Interviewer: How does a binder grip a surface where small nonpolar side chains and leucines lie among charged residues that are comfortable in water? That is the problem posed by a patch of helices and loop on an antibiotic biosynthesis monooxygenase from Alphaproteobacteria. Our binder is a nanobody, numbered sequentially along its chain.

Target: MPFAITVDFELAEGAREEFLKLVKANAAASVRDEPGCSRFDVLTPRGVGGGGDRVFLYEIYDDRTAFEAHLRTPHFADFDSATRPLVRRKTVVEFDVSEGGAP

Starting nanobody: QVQLVESGGGLVQPGGSLRLSCVDSRSIVSNSPLNWYRQAPGKERELVAALALSGLTDYADSVKGRFTISRDNAKNTVYLQMRDLKPEDTAVYYCNLYDLAAQKRSPWGQGTQVTVSS

Predicted complex (target, then binder):
Amino acid sequence: MPFAITVDFELAEGAREEFLKLVKANAAASVRDEPGCSRFDVLTPRGVGGGGDRVFLYEIYDDRTAFEAHLRTPHFADFDSATRPLVRRKTVVEFDVSEGGAP
Amino acid sequence: QVQLVESGGGLVQPGGSLRLSCVDSRSIVSNSPLNWYRQAPGKERELVAALALSGLTDYADSVKGRFTISRDNAKNTVYLQMRDLKPEDTAVYYCNLYDLAAQKRSPWGQGTQVTVSS
């Protein structure tokens, strides 16, 4: 069963541009270099009240073992250490995927 | 490839101060997020201070209020100003940056030794 992760980042003021560069590098490396990572979306809220200081991630892994392997990668470690001053709050939620969308 | 050089360590009495410097061979210190780490004998390397490209900072709880990370772009140097040093601050100190163009962290340098003893 696919294993999904959502991450909700609340960013420090002025951190958005730098954070997006770093998280996009981590996203690209995750899909490119991790056989167990099939999806890594970087989402920014649309509309009023949430745009500038919030970033949301949607990640799909083969299983929990694949997610744990992701946490041990060099690209995750690099991202995590470089973004530490940029993040005020990080909320991670785990999901089982009960119904997937097309392709 | 980026090579970072740490300097400014030494022997100091408790309560003393030191300023560590981090410079690079490629002059990318001014355009990269940069962290200071330390490693005491028999312990794992730990994050001490972090400096984002935007100028935002974060510190380990054990050094908050005593250590200050800063960047001098004109000199292409990042500093760690350490005040009110304690014996538990004794360690080899390393700087390390995230190279945005290469999308990876720099190699570890040799570090600089800080020894705080009465």

Designer: Every structure and outcome here is a computed prediction, with no experiment behind it. Initially, the nanobody's CDR2 loop covers target P85 and L86 and reaches E18 and R84, while CDR3 meets target L22, A25 and D78. Each mutant is built from the running best and compared with it.

Interviewer: Up, down or flat: predicted binding after D58F/Q103L?

Designer: Up, so this becomes the running best. In CDR2, D58 forms a salt bridge with target R84 and touches P85. Phenylalanine gives up the bridge but lies against both, plausibly because a flat ring suits arginine and proline. In CDR3, leucine meets target A25 as glutamine does. Elsewhere, binder Y37 and L47 gain contact with target S81, while binder N35 and S54 lose hydrogen bonds. Neither swap can take sole credit.

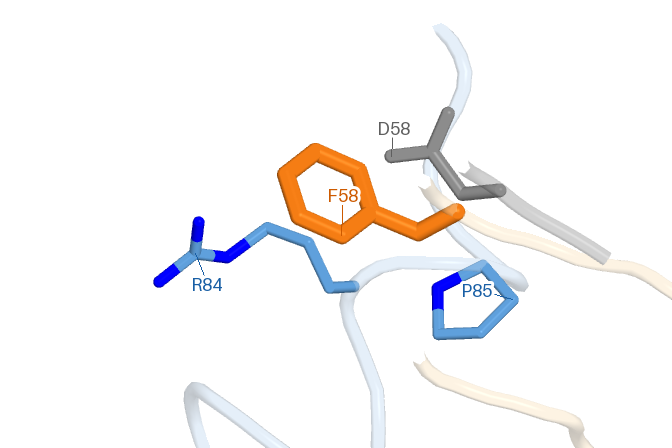
D58F beside target R84 and P85, with the old side chain gray, the new one orange and target residues blue. Here and below, any dashes link polar atoms that lie close in one sampled model; the text counts only contacts that most of the models share.

Interviewer: Does F58A/Y98K weaken the predicted interaction?

Designer: Yes, greatly, and no reliable binding arrangement emerges. Alanine removes the ring against target R84 and P85, while lysine replaces the CDR3 tyrosine resting on target L22 and D78. Either loss could be responsible.

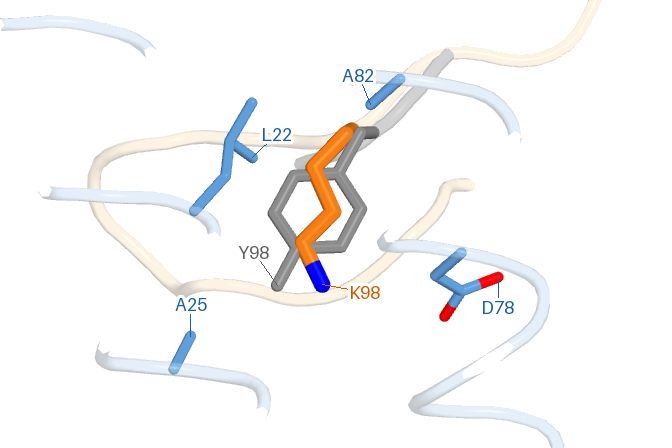
Y98K with target L22, A25, D78 and A82.

Interviewer: After P33F/L53H, how well is the nanobody expected to bind?

Designer: Probably far less well. P33, in CDR1, touches target A82. L53, in CDR2, leans on target E18 and hydrogen-bonds to it through the backbone. The mutant's placement is uncertain, so crowding by the new phenylalanine is only a guess.

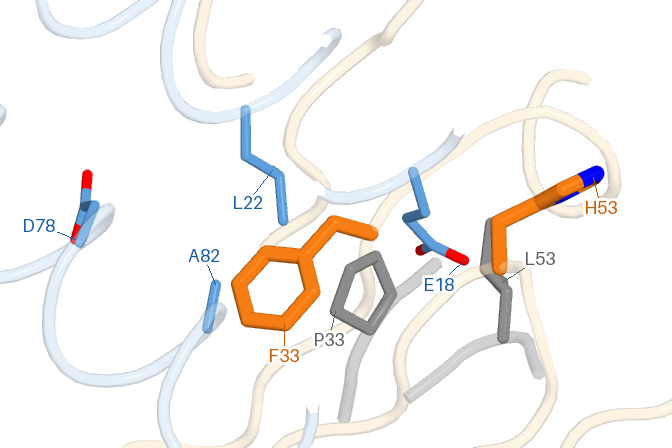
P33F/L53H with target E18, L22, D78 and A82.

Interviewer: Which way does the prediction move with Y98M/K104Y?

Designer: Sharply down. Methionine keeps tyrosine's contact with target L22 but loses D78, suggesting that a flexible chain covers this spot less well. In CDR3, K104 only grazes D78, and its replacement finds no consistent partner. Binder S54 regains its hydrogen bond to target E18, without rescuing the pair.

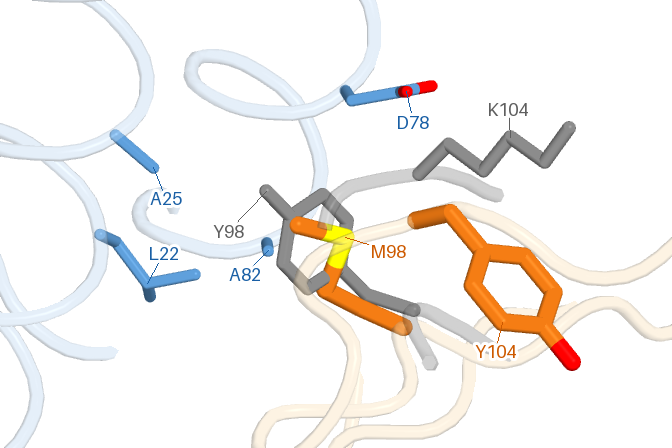
Y98M/K104Y with target L22, A25, D78 and A82.

Interviewer: Is L51E/L56I predicted to loosen the interaction?

Designer: Yes, it loosens it. Both sit in CDR2, where position 51 hardly reaches target P85 with either side chain. L56 contacts target A12, P85 and L86; isoleucine trades L86 for A15, and binder L47 loses target S81. The altered branching or the new charge could be the cost.

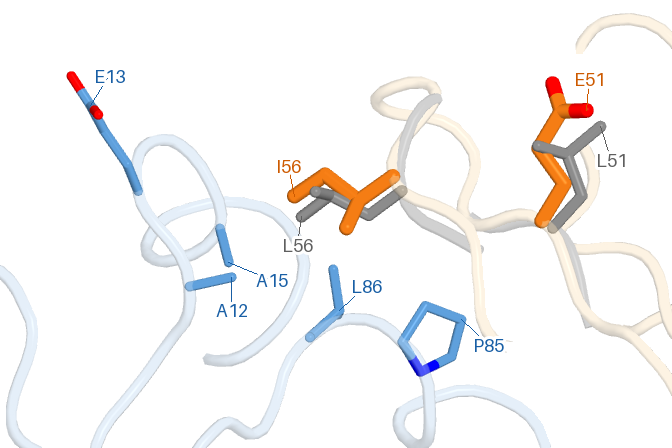
L51E/L56I with target A12, E13, A15, P85 and L86.

Interviewer: How well should it bind with P33V/F58E?

Designer: Probably less well than the running best. Valine still touches target A82. Glutamate still lies against target R84 and P85, but makes no salt bridge, so the ring may be lost without compensation. Binder L53 also loses its packing against target E18, although binder L100 gains contacts with E18 and K21.

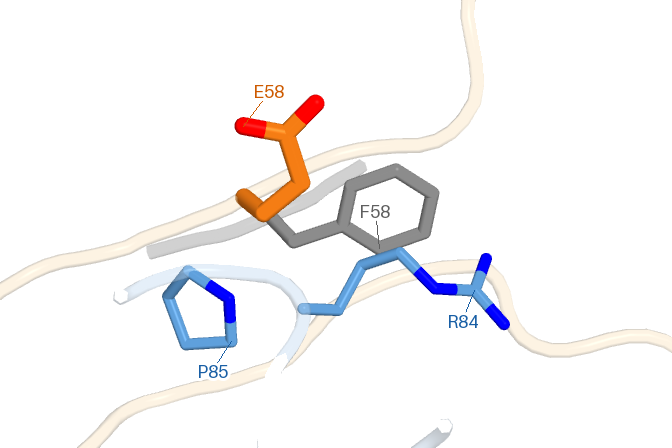
F58E with target R84 and P85.

Interviewer: Y98K alone: up, down or flat?

Designer: Far down in the prediction, with no dependable fit. This swap is therefore damaging even with F58 intact. Lysine might seem a natural partner for target D78, but tyrosine also covers nonpolar L22, and a charged, flexible chain is presumably a poor substitute for that broad ring.

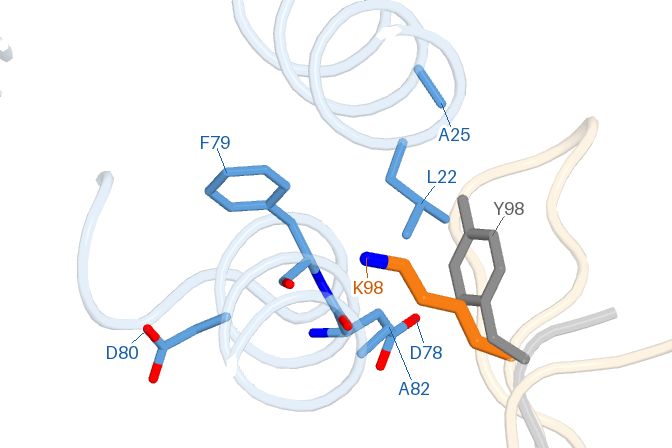
Y98K laid onto the earlier design's pose, with target L22, A25, D78, F79, D80 and A82.

Interviewer: Does F58M/L103F weaken the modelled interaction?

Designer: Yes, severely. Methionine replaces the ring against target R84 and P85, and phenylalanine adds bulk where leucine meets target A25. The complex is too uncertain to show which matters more.

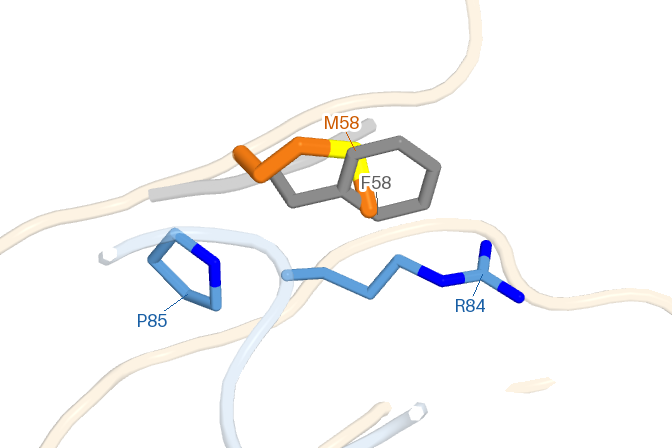
F58M with target R84 and P85.

Interviewer: After just F58L, how well is it expected to bind?

Designer: Probably much less well, and its position on the target becomes unclear. Leucine is hydrophobic too, so greasiness alone seems insufficient. I infer that target R84 and P85 favor phenylalanine's flat aromatic face over a branched chain.

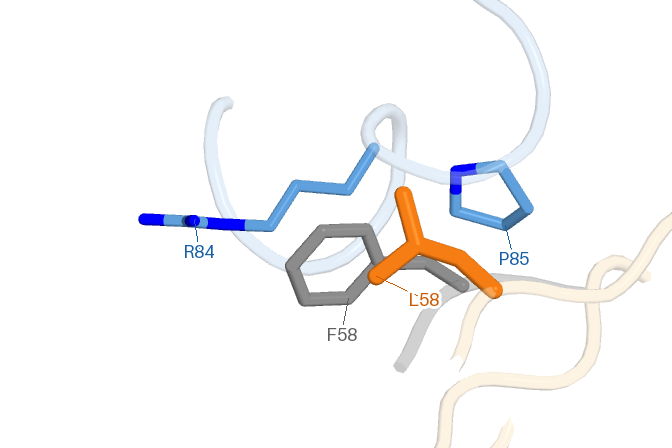
F58L with target R84 and P85.

Interviewer: Where does predicted binding go with L56H?

Designer: Up, and this is the new running best. Histidine keeps leucine's contacts with target A12 and P85, gives up L86, and adds a hydrogen bond to the backbone of E13 in the target's loop. Binder S54 also recovers its bond to target E18. A ring that both packs and hydrogen-bonds seems suited to this border between nonpolar side chains and exposed backbone.

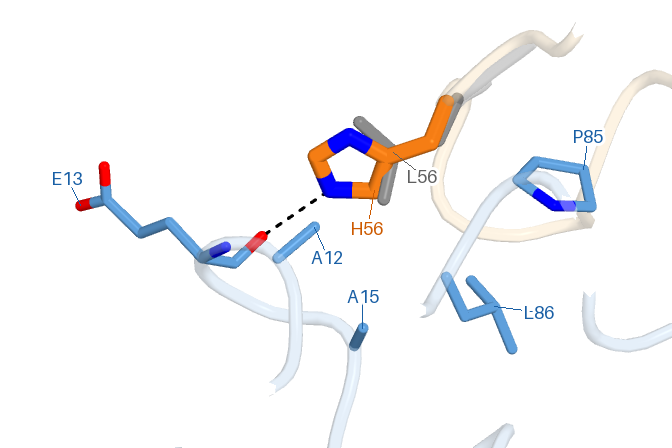
L56H with target A12, E13, A15, P85 and L86.

Interviewer: Does L53T/L100K weaken the interaction in the prediction?

Designer: Yes, by a lot, leaving no trustworthy complex. Threonine shortens the side chain lying along target E18. In CDR3, L100 rests against target K21, so lysine there could bring like charges together. Both explanations are untested.

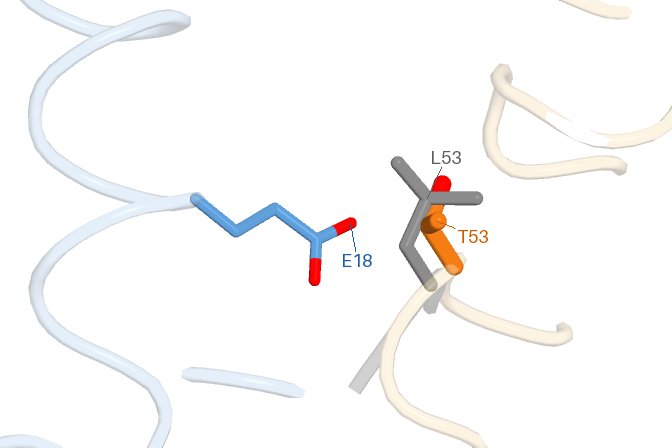
L53T laid onto the earlier design's pose, with target E18.

Interviewer: How well should S54K/L100E bind?

Designer: Probably less well than before. S54, in CDR2, hydrogen-bonds to target E18 through both backbone and side chain. Lysine loses these bonds and only brushes target G14, E17 and E18. E100 keeps the contact with target K21 and adds a salt bridge, but binder L103 loses target A25. An exposed charge pair apparently cannot offset the losses.

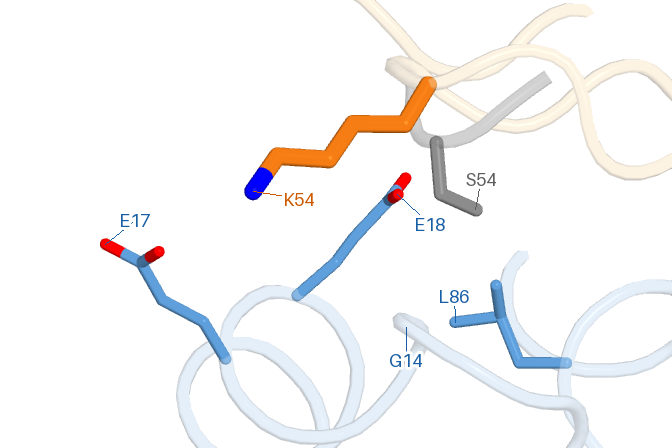
S54K with target G14, E17, E18 and L86.

Interviewer: Up, down or flat for L53D/R105Q?

Designer: Predicted binding is far down, with no convincing arrangement. Aspartate replaces the leucine beside target E18 and may repel it. In CDR3, R105 holds target D78 through packing, a backbone hydrogen bond and a salt bridge, and neutral glutamine cannot supply that bridge. Either swap could hurt.

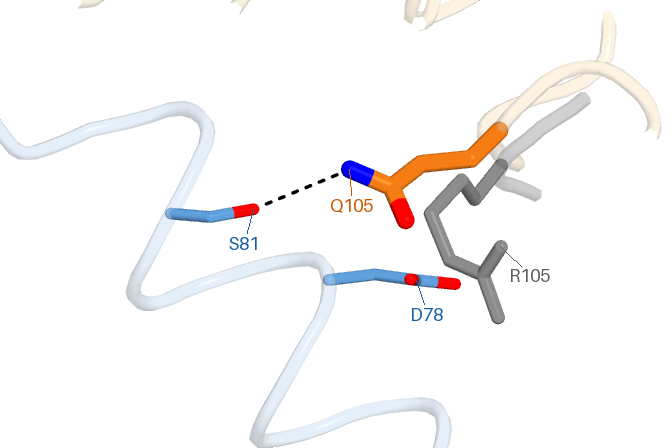
R105Q with target D78 and S81.

Interviewer: Is A52K expected to weaken the interaction?

Designer: Yes, drastically, and the nanobody has no well-defined placement. A52, in CDR2, nestles against target P85 and L86. A long, charged side chain probably finds neither room nor a partner against that nonpolar surface.

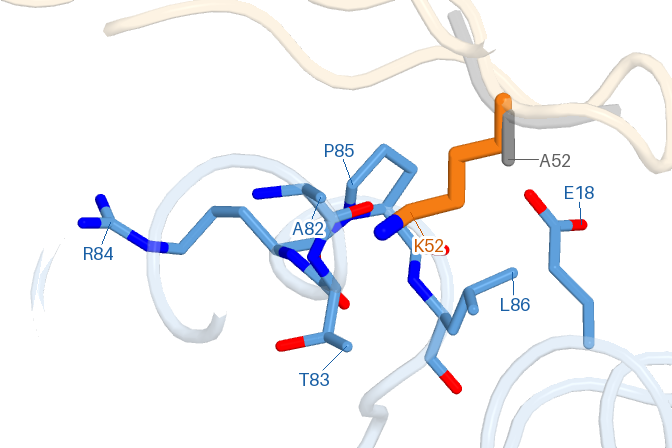
A52K laid onto the earlier design's pose, with target E18, A82, T83, R84, P85 and L86.

Interviewer: After S54I/L103Q, how well is it predicted to bind?

Designer: Probably better, making this the running best. Isoleucine gives up serine's side-chain hydrogen bond but keeps the backbone bond to target E18, and now fits against target G14, A15 and L86. Position 103 returns to glutamine and still touches target A25, while binder L100 slips off target K21. The new nonpolar packing is a plausible cause, though the swaps are not separated.

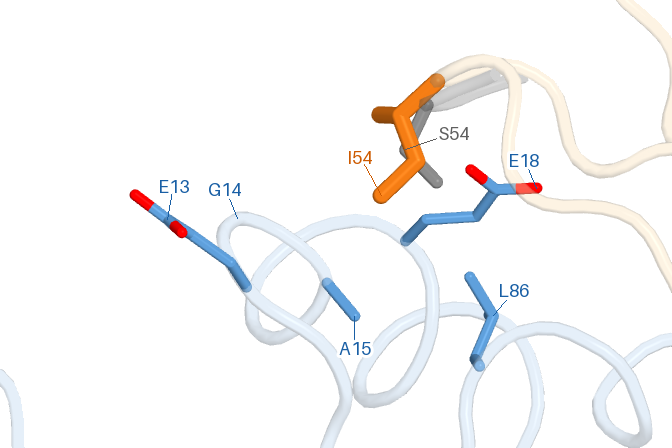
S54I with target E13, G14, A15, E18 and L86.

Interviewer: Which direction does F58I/R105I take the prediction?

Designer: Steeply down. I58 still touches target R84 and P85, but without an aromatic face. I105 keeps the packing and backbone bond to target D78, but loses the salt bridge. Binder L47 also loses target S81. Touching the same residues evidently does not guarantee the same quality of fit.

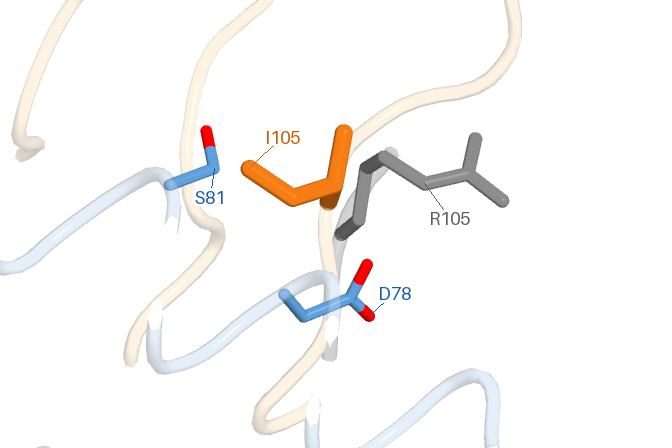
R105I with target D78 and S81.

Interviewer: Does L53M/L100Y weaken the computed interaction?

Designer: Yes, it does. Methionine preserves leucine's packing and backbone bond to target E18. L100 only skims target L22, whereas tyrosine settles against both K21 and L22. The contacts don't explain this decline.

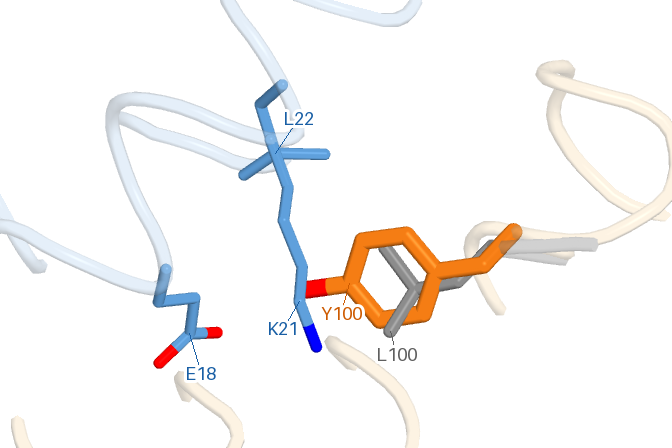
L100Y with target E18, K21 and L22.

Interviewer: How well is T57K/Y98K expected to bind?

Designer: Probably far less well. Position 57, in CDR2, scarcely meets target P85 either way. Y98 now spans target L22, D78 and A82, but lysine keeps only L22, and binder R105 loses its backbone bond to D78. Given its earlier effect alone, Y98K is the likelier cause.

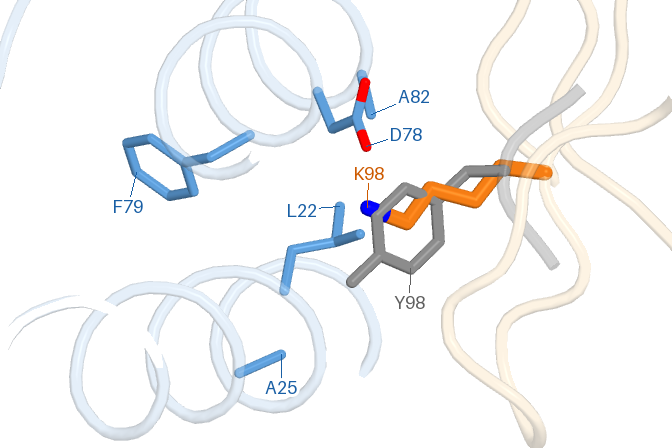
Y98K with target L22, A25, D78, F79 and A82.

Interviewer: Up, down or flat with Y98W?

Designer: Far down, by prediction. Tryptophan keeps target L22 and D78 but loses A82, and binder R105 again loses its backbone bond to D78. Being aromatic is not enough here; the larger ring may disturb how CDR3 sits.

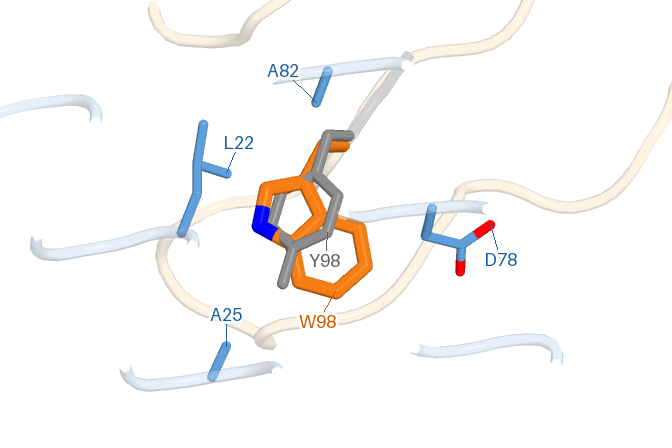
Y98W with target L22, A25, D78 and A82.

Interviewer: Which design comes out best overall?

Designer: The one carrying S54I/L56H/D58F, all in CDR2, with position 103 back at its original glutamine. It is predicted to bind far better than the starting nanobody, and its interface is modelled with confidence.

Final nanobody: QVQLVESGGGLVQPGGSLRLSCVDSRSIVSNSPLNWYRQAPGKERELVAALALIGHTFYADSVKGRFTISRDNAKNTVYLQMRDLKPEDTAVYYCNLYDLAAQKRSPWGQGTQVTVSS

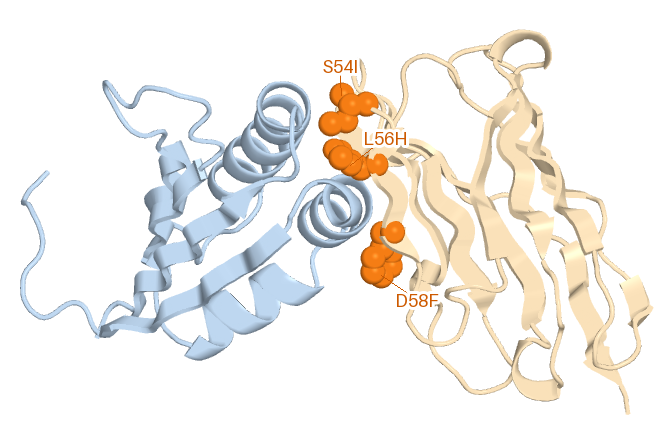
The whole final complex, with the target pale blue, the binder pale orange and side chains that differ from the start as orange spheres.

Interviewer: So what does this target want from a binder?

Designer: The predictions favor a closely fitted CDR2. That means a small residue like A52 against target P85 and L86, a nonpolar one like I54 against G14, A15 and L86, and an aromatic F58 across R84 and P85. H56 supplies packing plus a hydrogen bond to the target's loop, and the binder's backbone at L53 and I54 holds target E18.

In CDR3, they favor tyrosine at 98, spanning target L22, D78 and A82, and keeping R105 paired with D78. Binder N35, Y37 and L47 add support around target S81. The evidence for I54, L53 and R105 is less direct, since those positions only change alongside others.

The predictions argue against lysine at 52, non-aromatic replacements at 58, and lysine, tryptophan or probably methionine at 98. They also discourage adding a charge simply because an opposite one lies nearby: on this surface, shape and packing appear to matter more than an extra salt bridge.